# Side-chain changes in a minibinder against a DUF3168 domain-containing protein

The target is a DUF3168 domain-containing protein.

Target sequence: MGKVNVSDVYACIHSTLRQDPEIFAMLGLAADVSPEDLATKIQKRKKPQDFVQHNLPLITFYKNPGARGENYLEYRFIVDFDIYTQDDVELAVNIADRICQIFDDHYFWMPKGSVLKGEYVTGAEDDIDLENTYKYFTQICFTIGIDEYKEVF

Starting binder sequence: SGRRRKSAEALREMERLFEELMRAGGSREEQRRRWDEFLRRVHRVSGVPPESGLLAALQQEKVRFLGTMTYSPESIARIRRTLRELAAAN

Modelled complex:
Amino acid sequence: MGKVNVSDVYACIHSTLRQDPEIFAMLGLAADVSPEDLATKIQKRKKPQDFVQHNLPLITFYKNPGARGENYLEYRFIVDFDIYTQDDVELAVNIADRICQIFDDHYFWMPKGSVLKGEYVTGAEDDIDLENTYKYFTQICFTIGIDEYKEVF
Amino acid sequence: SGRRRKSAEALREMERLFEELMRAGGSREEQRRRWDEFLRRVHRVSGVPPESGLLAALQQEKVRFLGTMTYSPESIARIRRTLRELAAAN
């Protein structure tokens, strides 16, 4: 039976963001950023408000529950990307737009030969109970192709 | 010029391989193996890196086919478009 491996999904998304120079420029990151400093700017989970306030601009993302589709070898789910800035609406929207450009209608290899396909769903400003902080979210629907017998190239 | 001829030759070969794949019958396991061979040959003919998103798109088409054992017109169109893009990336 093929498996959906959530850690591989998170690694694939994180690696894809990590490799994008426009995302890095908007986050103020140098190409040779340390893993410790990168972790203050791109996070694979929800974060408490004090972490958010001390690490702006910040991207967090997390997977929502999914389901098998009509094709039993495909599994679909939504990932929320939350973008926080220091009252910089344009920066937050620009980051969200770039996330859409990266993932919408694009295919990505995951470990063990499974493939992740992204499709933009929606995005909007979101409420946040923090002074001088602007929040924008975007949702990408990901489909995983399950292939338990795939041999690597 | 010579680059256009090489791209056109690559496209014709990949299209021929896809036509052979569609005509092939057999069990799900046999067709899975033929799809894997098709992907290997397309990778070789196109010369793109193994991590190419275009190869990933074809892998997803393999999964779509194996889930239904049929080729929809939409799937055929997507596969042919991807082969054209692979040939142009050469």

Nothing here was tested at the bench: all structures and all effects on binding are computed predictions.

## 1. Ala57Lys

The binder mutation Ala57Lys is predicted to stabilize the complex, and this mutant becomes the running best. Both residues rest against target Tyr107 from the binder's third helix. Lysine's longer chain could cover more of the ring, but it finds no new partner, and contacts shift elsewhere too, so the cause is uncertain.

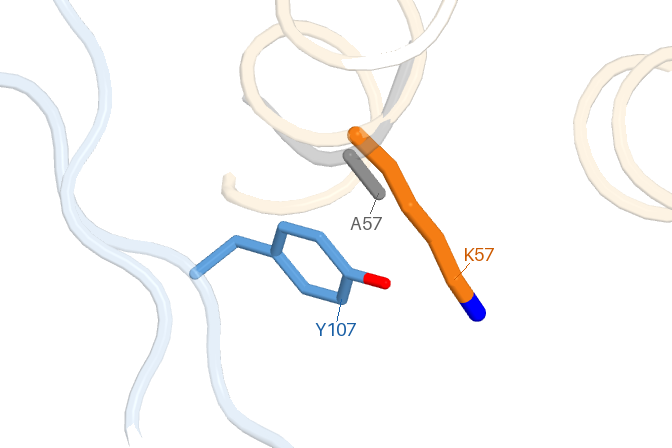
Ala57Lys beside target Tyr107, with the old side chain in gray, the new one in orange and target residues in blue. Each close-up shows one of several predicted models, with close polar atoms joined by dashes; the text counts only contacts that most of the models share.

## 2. Asp36Asn and Gln60Phe

Together, Asp36Asn and Gln60Phe have a positive predicted effect, and both are carried forward. Position 36, in the second helix, touches target Tyr149 before and after losing its charge. In the third helix, Gln60 touched target Tyr107 and hydrogen-bonded to Glu74. Phe60 gives up that bond and spreads across Tyr107, Val115, Lys117, Thr143 and Gly145. A flat ring plausibly suits this strand surface, where glycine leaves room, though neither mutation is tested alone.

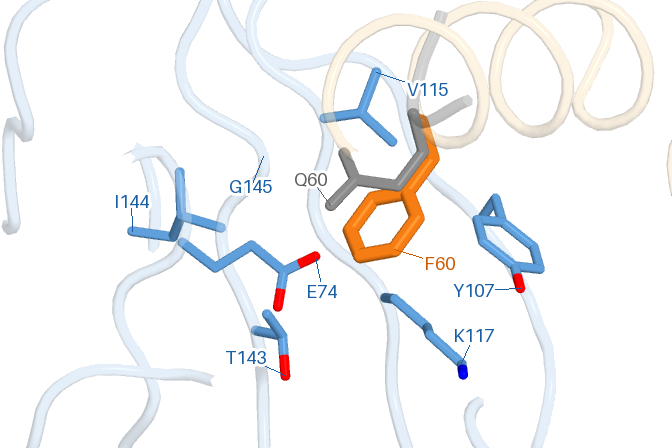
Gln60Phe with target Glu74, Tyr107, Val115, Lys117, Thr143 and Gly145.

## 3. Leu55Phe and Lys57Leu

Leu55Phe with Lys57Leu leaves predicted stability about the same, so the running best stands. These third-helix positions keep their target partners, Phe153 for 55 and Tyr107 for 57. An aromatic ring at one and a purely nonpolar chain at the other seem to add little to the existing contacts.

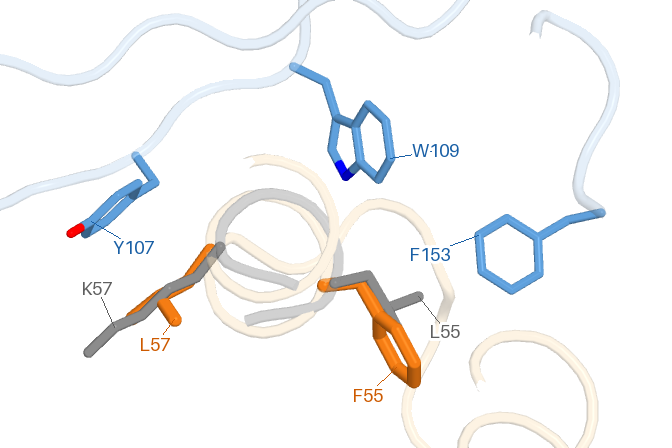
Leu55Phe and Lys57Leu with target Tyr107, Trp109 and Phe153.

## 4. Arg28Leu

Arg28Leu makes no appreciable predicted difference and is not kept. From the second helix, arginine only grazes target Tyr72, as does leucine. So slight a contact probably gives a hydrophobic side chain little to bury.

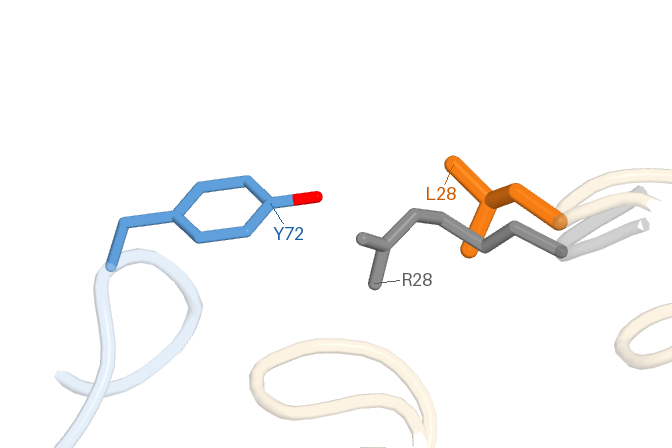
Arg28Leu near target Tyr72.

## 5. Arg28Glu and Arg40Glu

The predicted effect of Arg28Glu with Arg40Glu is neutral, and both arginines stay. Glu28 turns the glancing contact with target Tyr72 into a hydrogen bond. Further along the second helix, Arg40 brushed target Tyr149 and Glu151, whereas Glu40 hydrogen-bonds to Tyr149 through a backbone group. Such bonds may merely replace bonds to water.

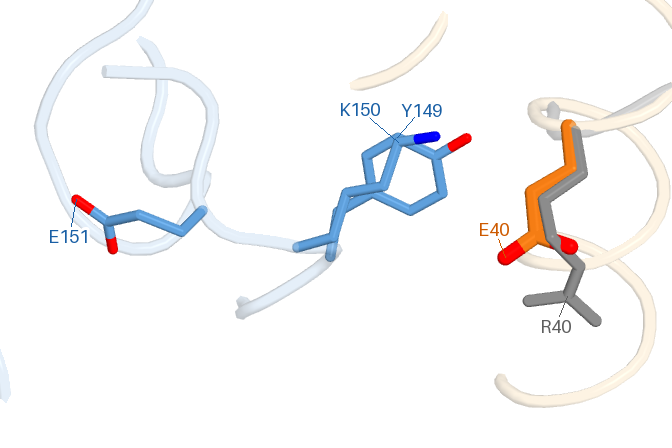
Arg40Glu with target Tyr149, Lys150 and Glu151.

## 6. Gln59Met

Gln59Met is predicted to destabilize the complex and is dropped. In the third helix, Gln59 lies against target Trp109 and Val115 while hydrogen-bonding to the backbone of Gly113. Methionine keeps the nonpolar contacts and reaches Val152, but loses the bond. The site appears to need glutamine's polar tip more than extra hydrophobic surface.

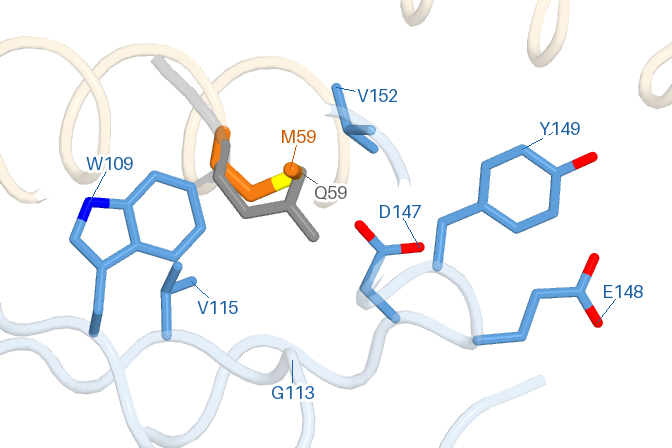
Gln59Met with target Trp109, Gly113, Val115 and Val152.

## 7. Asn36Met

With Asn36Met, predicted stability is essentially unchanged, and the running best keeps asparagine. The side chain trades contact with target Tyr149 for contact with Glu151. Both belong to the loop near the target's C-terminus, which may be adaptable enough to accept either residue.

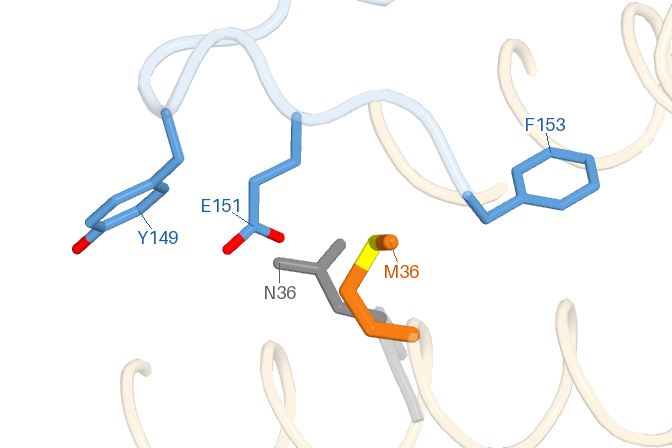
Asn36Met with target Tyr149, Glu151 and Phe153.

## 8. Leu55Ile and Phe60Asp

Combining Leu55Ile and Phe60Asp is predicted to destabilize the complex severely, and neither is retained. Ile55 still meets target Phe153 and adds Trp109. Asp60 keeps only Tyr107 from phenylalanine's broad footprint and brings a negative charge near target Glu74. Lost coverage and repulsion are the likeliest explanation, although isoleucine, which is less favorable in helices, could contribute.

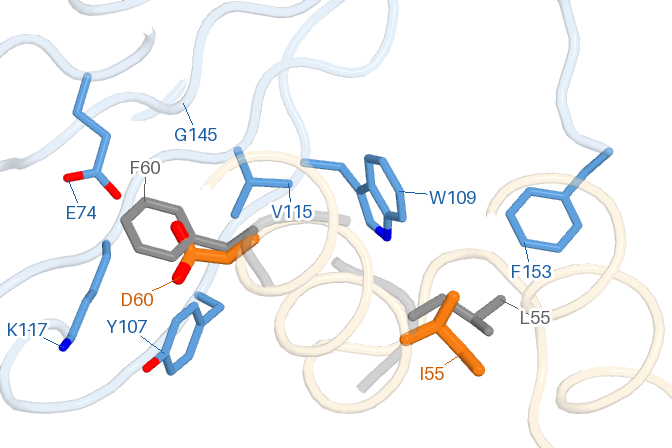
Phe60Asp and Leu55Ile with target Glu74, Tyr107, Trp109, Val115 and Phe153.

## 9. Phe60Ile and Leu66Val

Phe60Ile paired with Leu66Val has a strongly negative predicted effect, leaving the running best in place. Ile60 touches target Tyr107 and Gly145 but no longer reaches Val115, Lys117 or Thr143. Later in the same helix, Leu66 skimmed target Tyr72 and Leu73, while Val66 settles against Leu73. The paired changes cannot be separated, but they suggest that position 60 needs breadth as well as hydrophobicity.

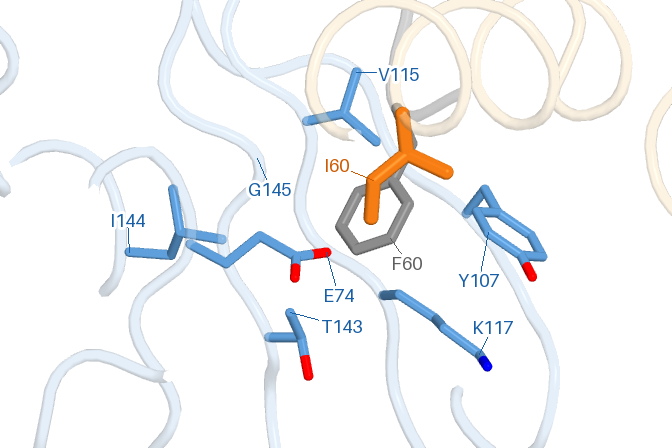
Phe60Ile with target Tyr107, Val115, Lys117, Thr143 and Gly145.

## 10. Pro50Met

Pro50Met is predicted neither to stabilize nor to destabilize the complex noticeably, and is set aside. This binder loop position stays against target Phe153 and gains a backbone hydrogen bond with Trp109. Binder His43 and Leu55 meanwhile lose contact with Phe153, so gains and losses may cancel.

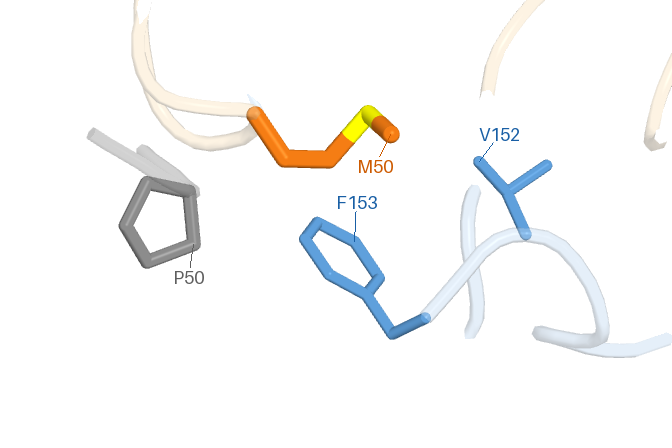
Pro50Met with target Val152 and Phe153.

## 11. Ala56Phe and Phe60Lys

For Ala56Phe with Phe60Lys, the predicted effect is strongly negative, and the mutant is discarded. Its position on the target cannot be modelled reliably, so its contacts are unknown. In the running best, Ala56 nestles against target Tyr107, Trp109 and Val115, one helical turn from Phe60. A ring at 56 might crowd that site, while lysine at 60 would remove the aromatic surface and could repel target Lys117.

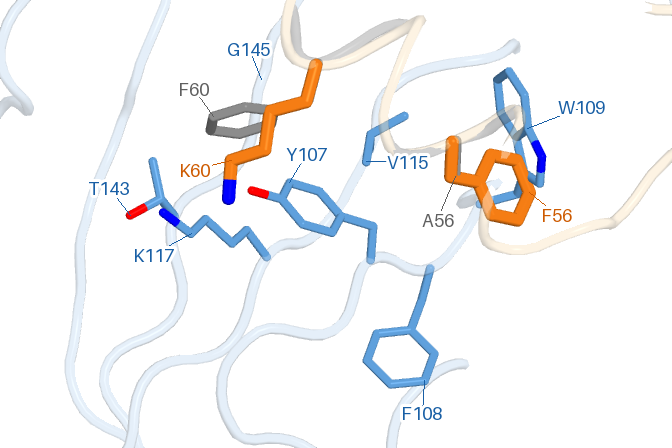
Phe60Lys and Ala56Phe laid onto the earlier design's pose, with target Tyr107, Trp109, Val115 and Lys117.

## 12. Gly67Arg

Gly67Arg has a negative predicted effect, so glycine remains. Late in the third helix, Gly67 makes only faint contact with target Asn71, Tyr72 and Leu73. Arginine leans on Asn71 and forms a salt bridge with Glu74. These apparently favorable contacts do not explain the loss.

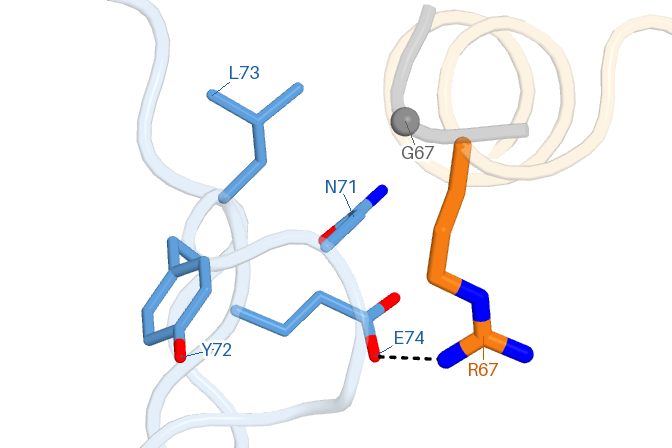
Gly67Arg with target Asn71, Tyr72, Leu73 and Glu74.

## 13. Arg32Tyr and Ala56Gln

Arg32Tyr and Ala56Gln are jointly predicted to destabilize the complex and are not adopted. In the second helix, Tyr32 replaces a salt bridge to target Asp147 with hydrogen bonds to Asp147 and the Glu151 backbone, and also touches Tyr149. Gln56 adds target Phe108 to alanine's partners. However, binder Ser52 loses its backbone hydrogen bond with Trp109, and His43 and Pro50 leave Phe153. Extra bulk at 56 may displace its neighbors, or the lost charge at 32 may matter.

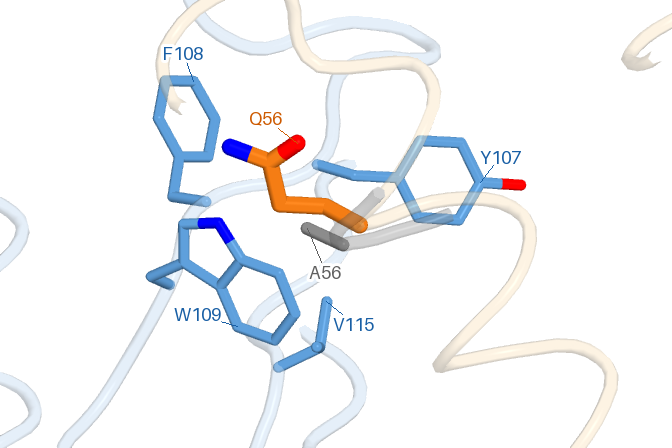
Ala56Gln with target Tyr107, Phe108, Trp109 and Val115.

## 14. Ser52Asp and Leu55Asp

The predicted effect of Ser52Asp plus Leu55Asp is negative, and the running best is unchanged. In the loop before the third helix, Ser52 made a backbone hydrogen bond with target Trp109, whereas Asp52 has no lasting partner. Asp55 touches and hydrogen-bonds to Trp109 but abandons Phe153. Carboxylates are costly to strip of water, which may make them a poor match for this aromatic region.

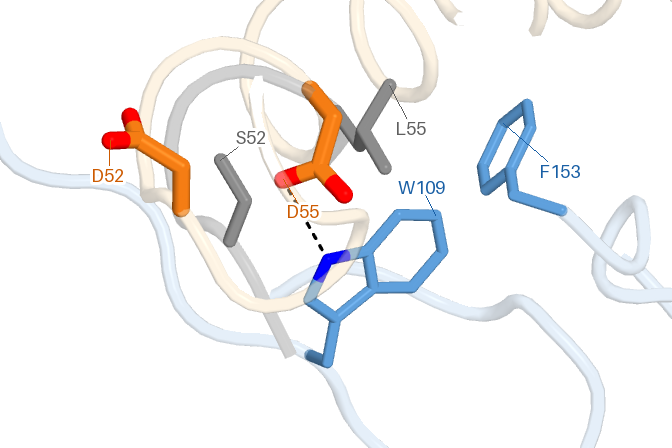
Leu55Asp and Ser52Asp with target Trp109 and Phe153.

## 15. Lys57Ala and Thr82Val

Lys57Ala with Thr82Val is predicted to stabilize the complex, making this mutant the running best. The restored alanine touches target Tyr107, as lysine did. Position 82, in the fourth helix, has no persistent target contact as either residue. Elsewhere, binder Arg28 and Arg32 gain salt bridges with target Glu148 and Glu151, respectively. Valine might act through the binder's own fold, but the mutated residues' contacts do not explain the gain. Evidently lysine is not essential at 57.

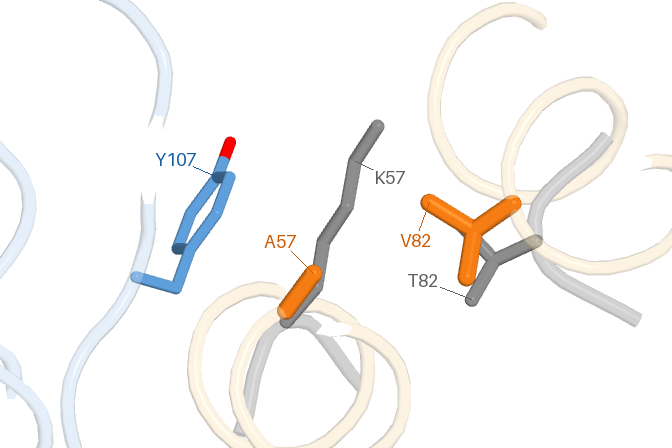
Lys57Ala and Thr82Val, with target Tyr107.

## 16. Thr68Met and Arg78Tyr

Thr68Met and Arg78Tyr together are predicted to destabilize the complex, and neither is kept. Met68, in the third helix, adds target Glu70 to threonine's contact with Asn71. In the fourth helix, Arg78 formed a salt bridge with target Asp105 despite lying near positively charged Lys117. Tyr78 instead touches and hydrogen-bonds to Tyr107. Binder Arg28 also loses its bonds to target Tyr72 and Glu148. The lost charge pairs may outweigh the new contacts.

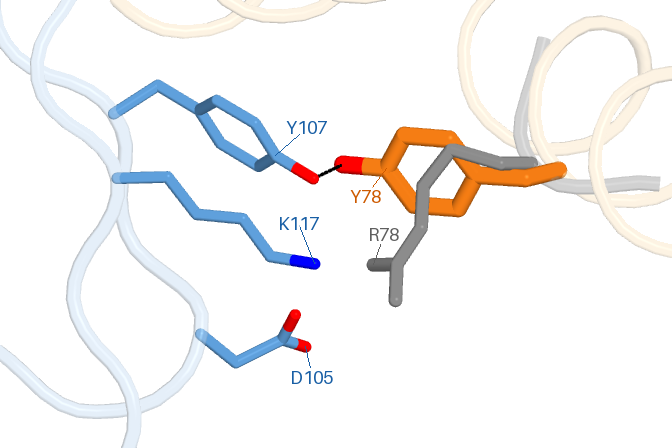
Arg78Tyr with target Asp105, Tyr107 and Lys117.

## What the predictions favor

The best design overall is mutant 15, which differs from the start by Asp36Asn, Gln60Phe and Thr82Val. Its complex is predicted to be far more stable than the starting one, and its interface is modelled with confidence.

Final binder sequence: SGRRRKSAEALREMERLFEELMRAGGSREEQRRRWNEFLRRVHRVSGVPPESGLLAALQFEKVRFLGTMTYSPESIARIRRVLRELAAAN

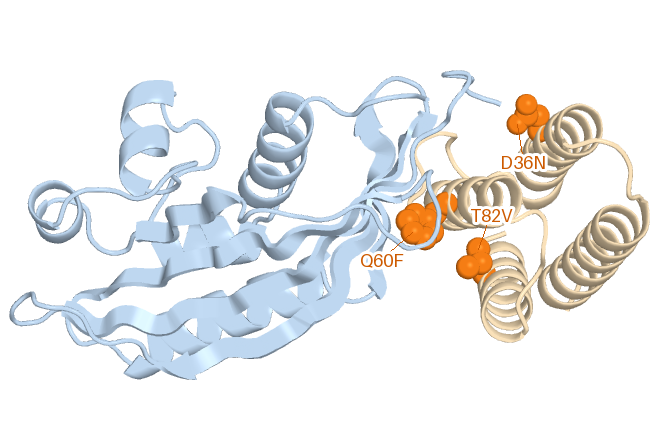
The final complex, with the target in pale blue, the binder in pale orange and side chains that differ from the start as orange spheres.

The predictions favor a binder helix laid across the target's Tyr107, Trp109 and Val115. A broad aromatic side chain suits binder position 60: every mutant replacing Phe60 fares far worse, although each carries a second mutation. Beside it, the predictions favor a small residue at 56 and glutamine at 59, which combines nonpolar contact with a bond to the target's Gly113 backbone.

Around this core, the favored design has a nonpolar residue at 55 against target Phe153, a backbone bond from Ser52 to target Trp109, and Val63 against target Leu73, Gly145 and Ile146. Binder Arg32, Arg64 and Arg78 pair with target Glu151, Glu74 and Asp105, respectively. Positions 28, 36, 40, 50 and 57 appear more tolerant.

The changes to avoid are methionine at 59 and arginine at 67. On the evidence of paired mutations, the predictions also disfavor smaller or charged residues at 60, bulk at 56, aspartates at 52 and 55, and tyrosine in place of Arg32 or Arg78.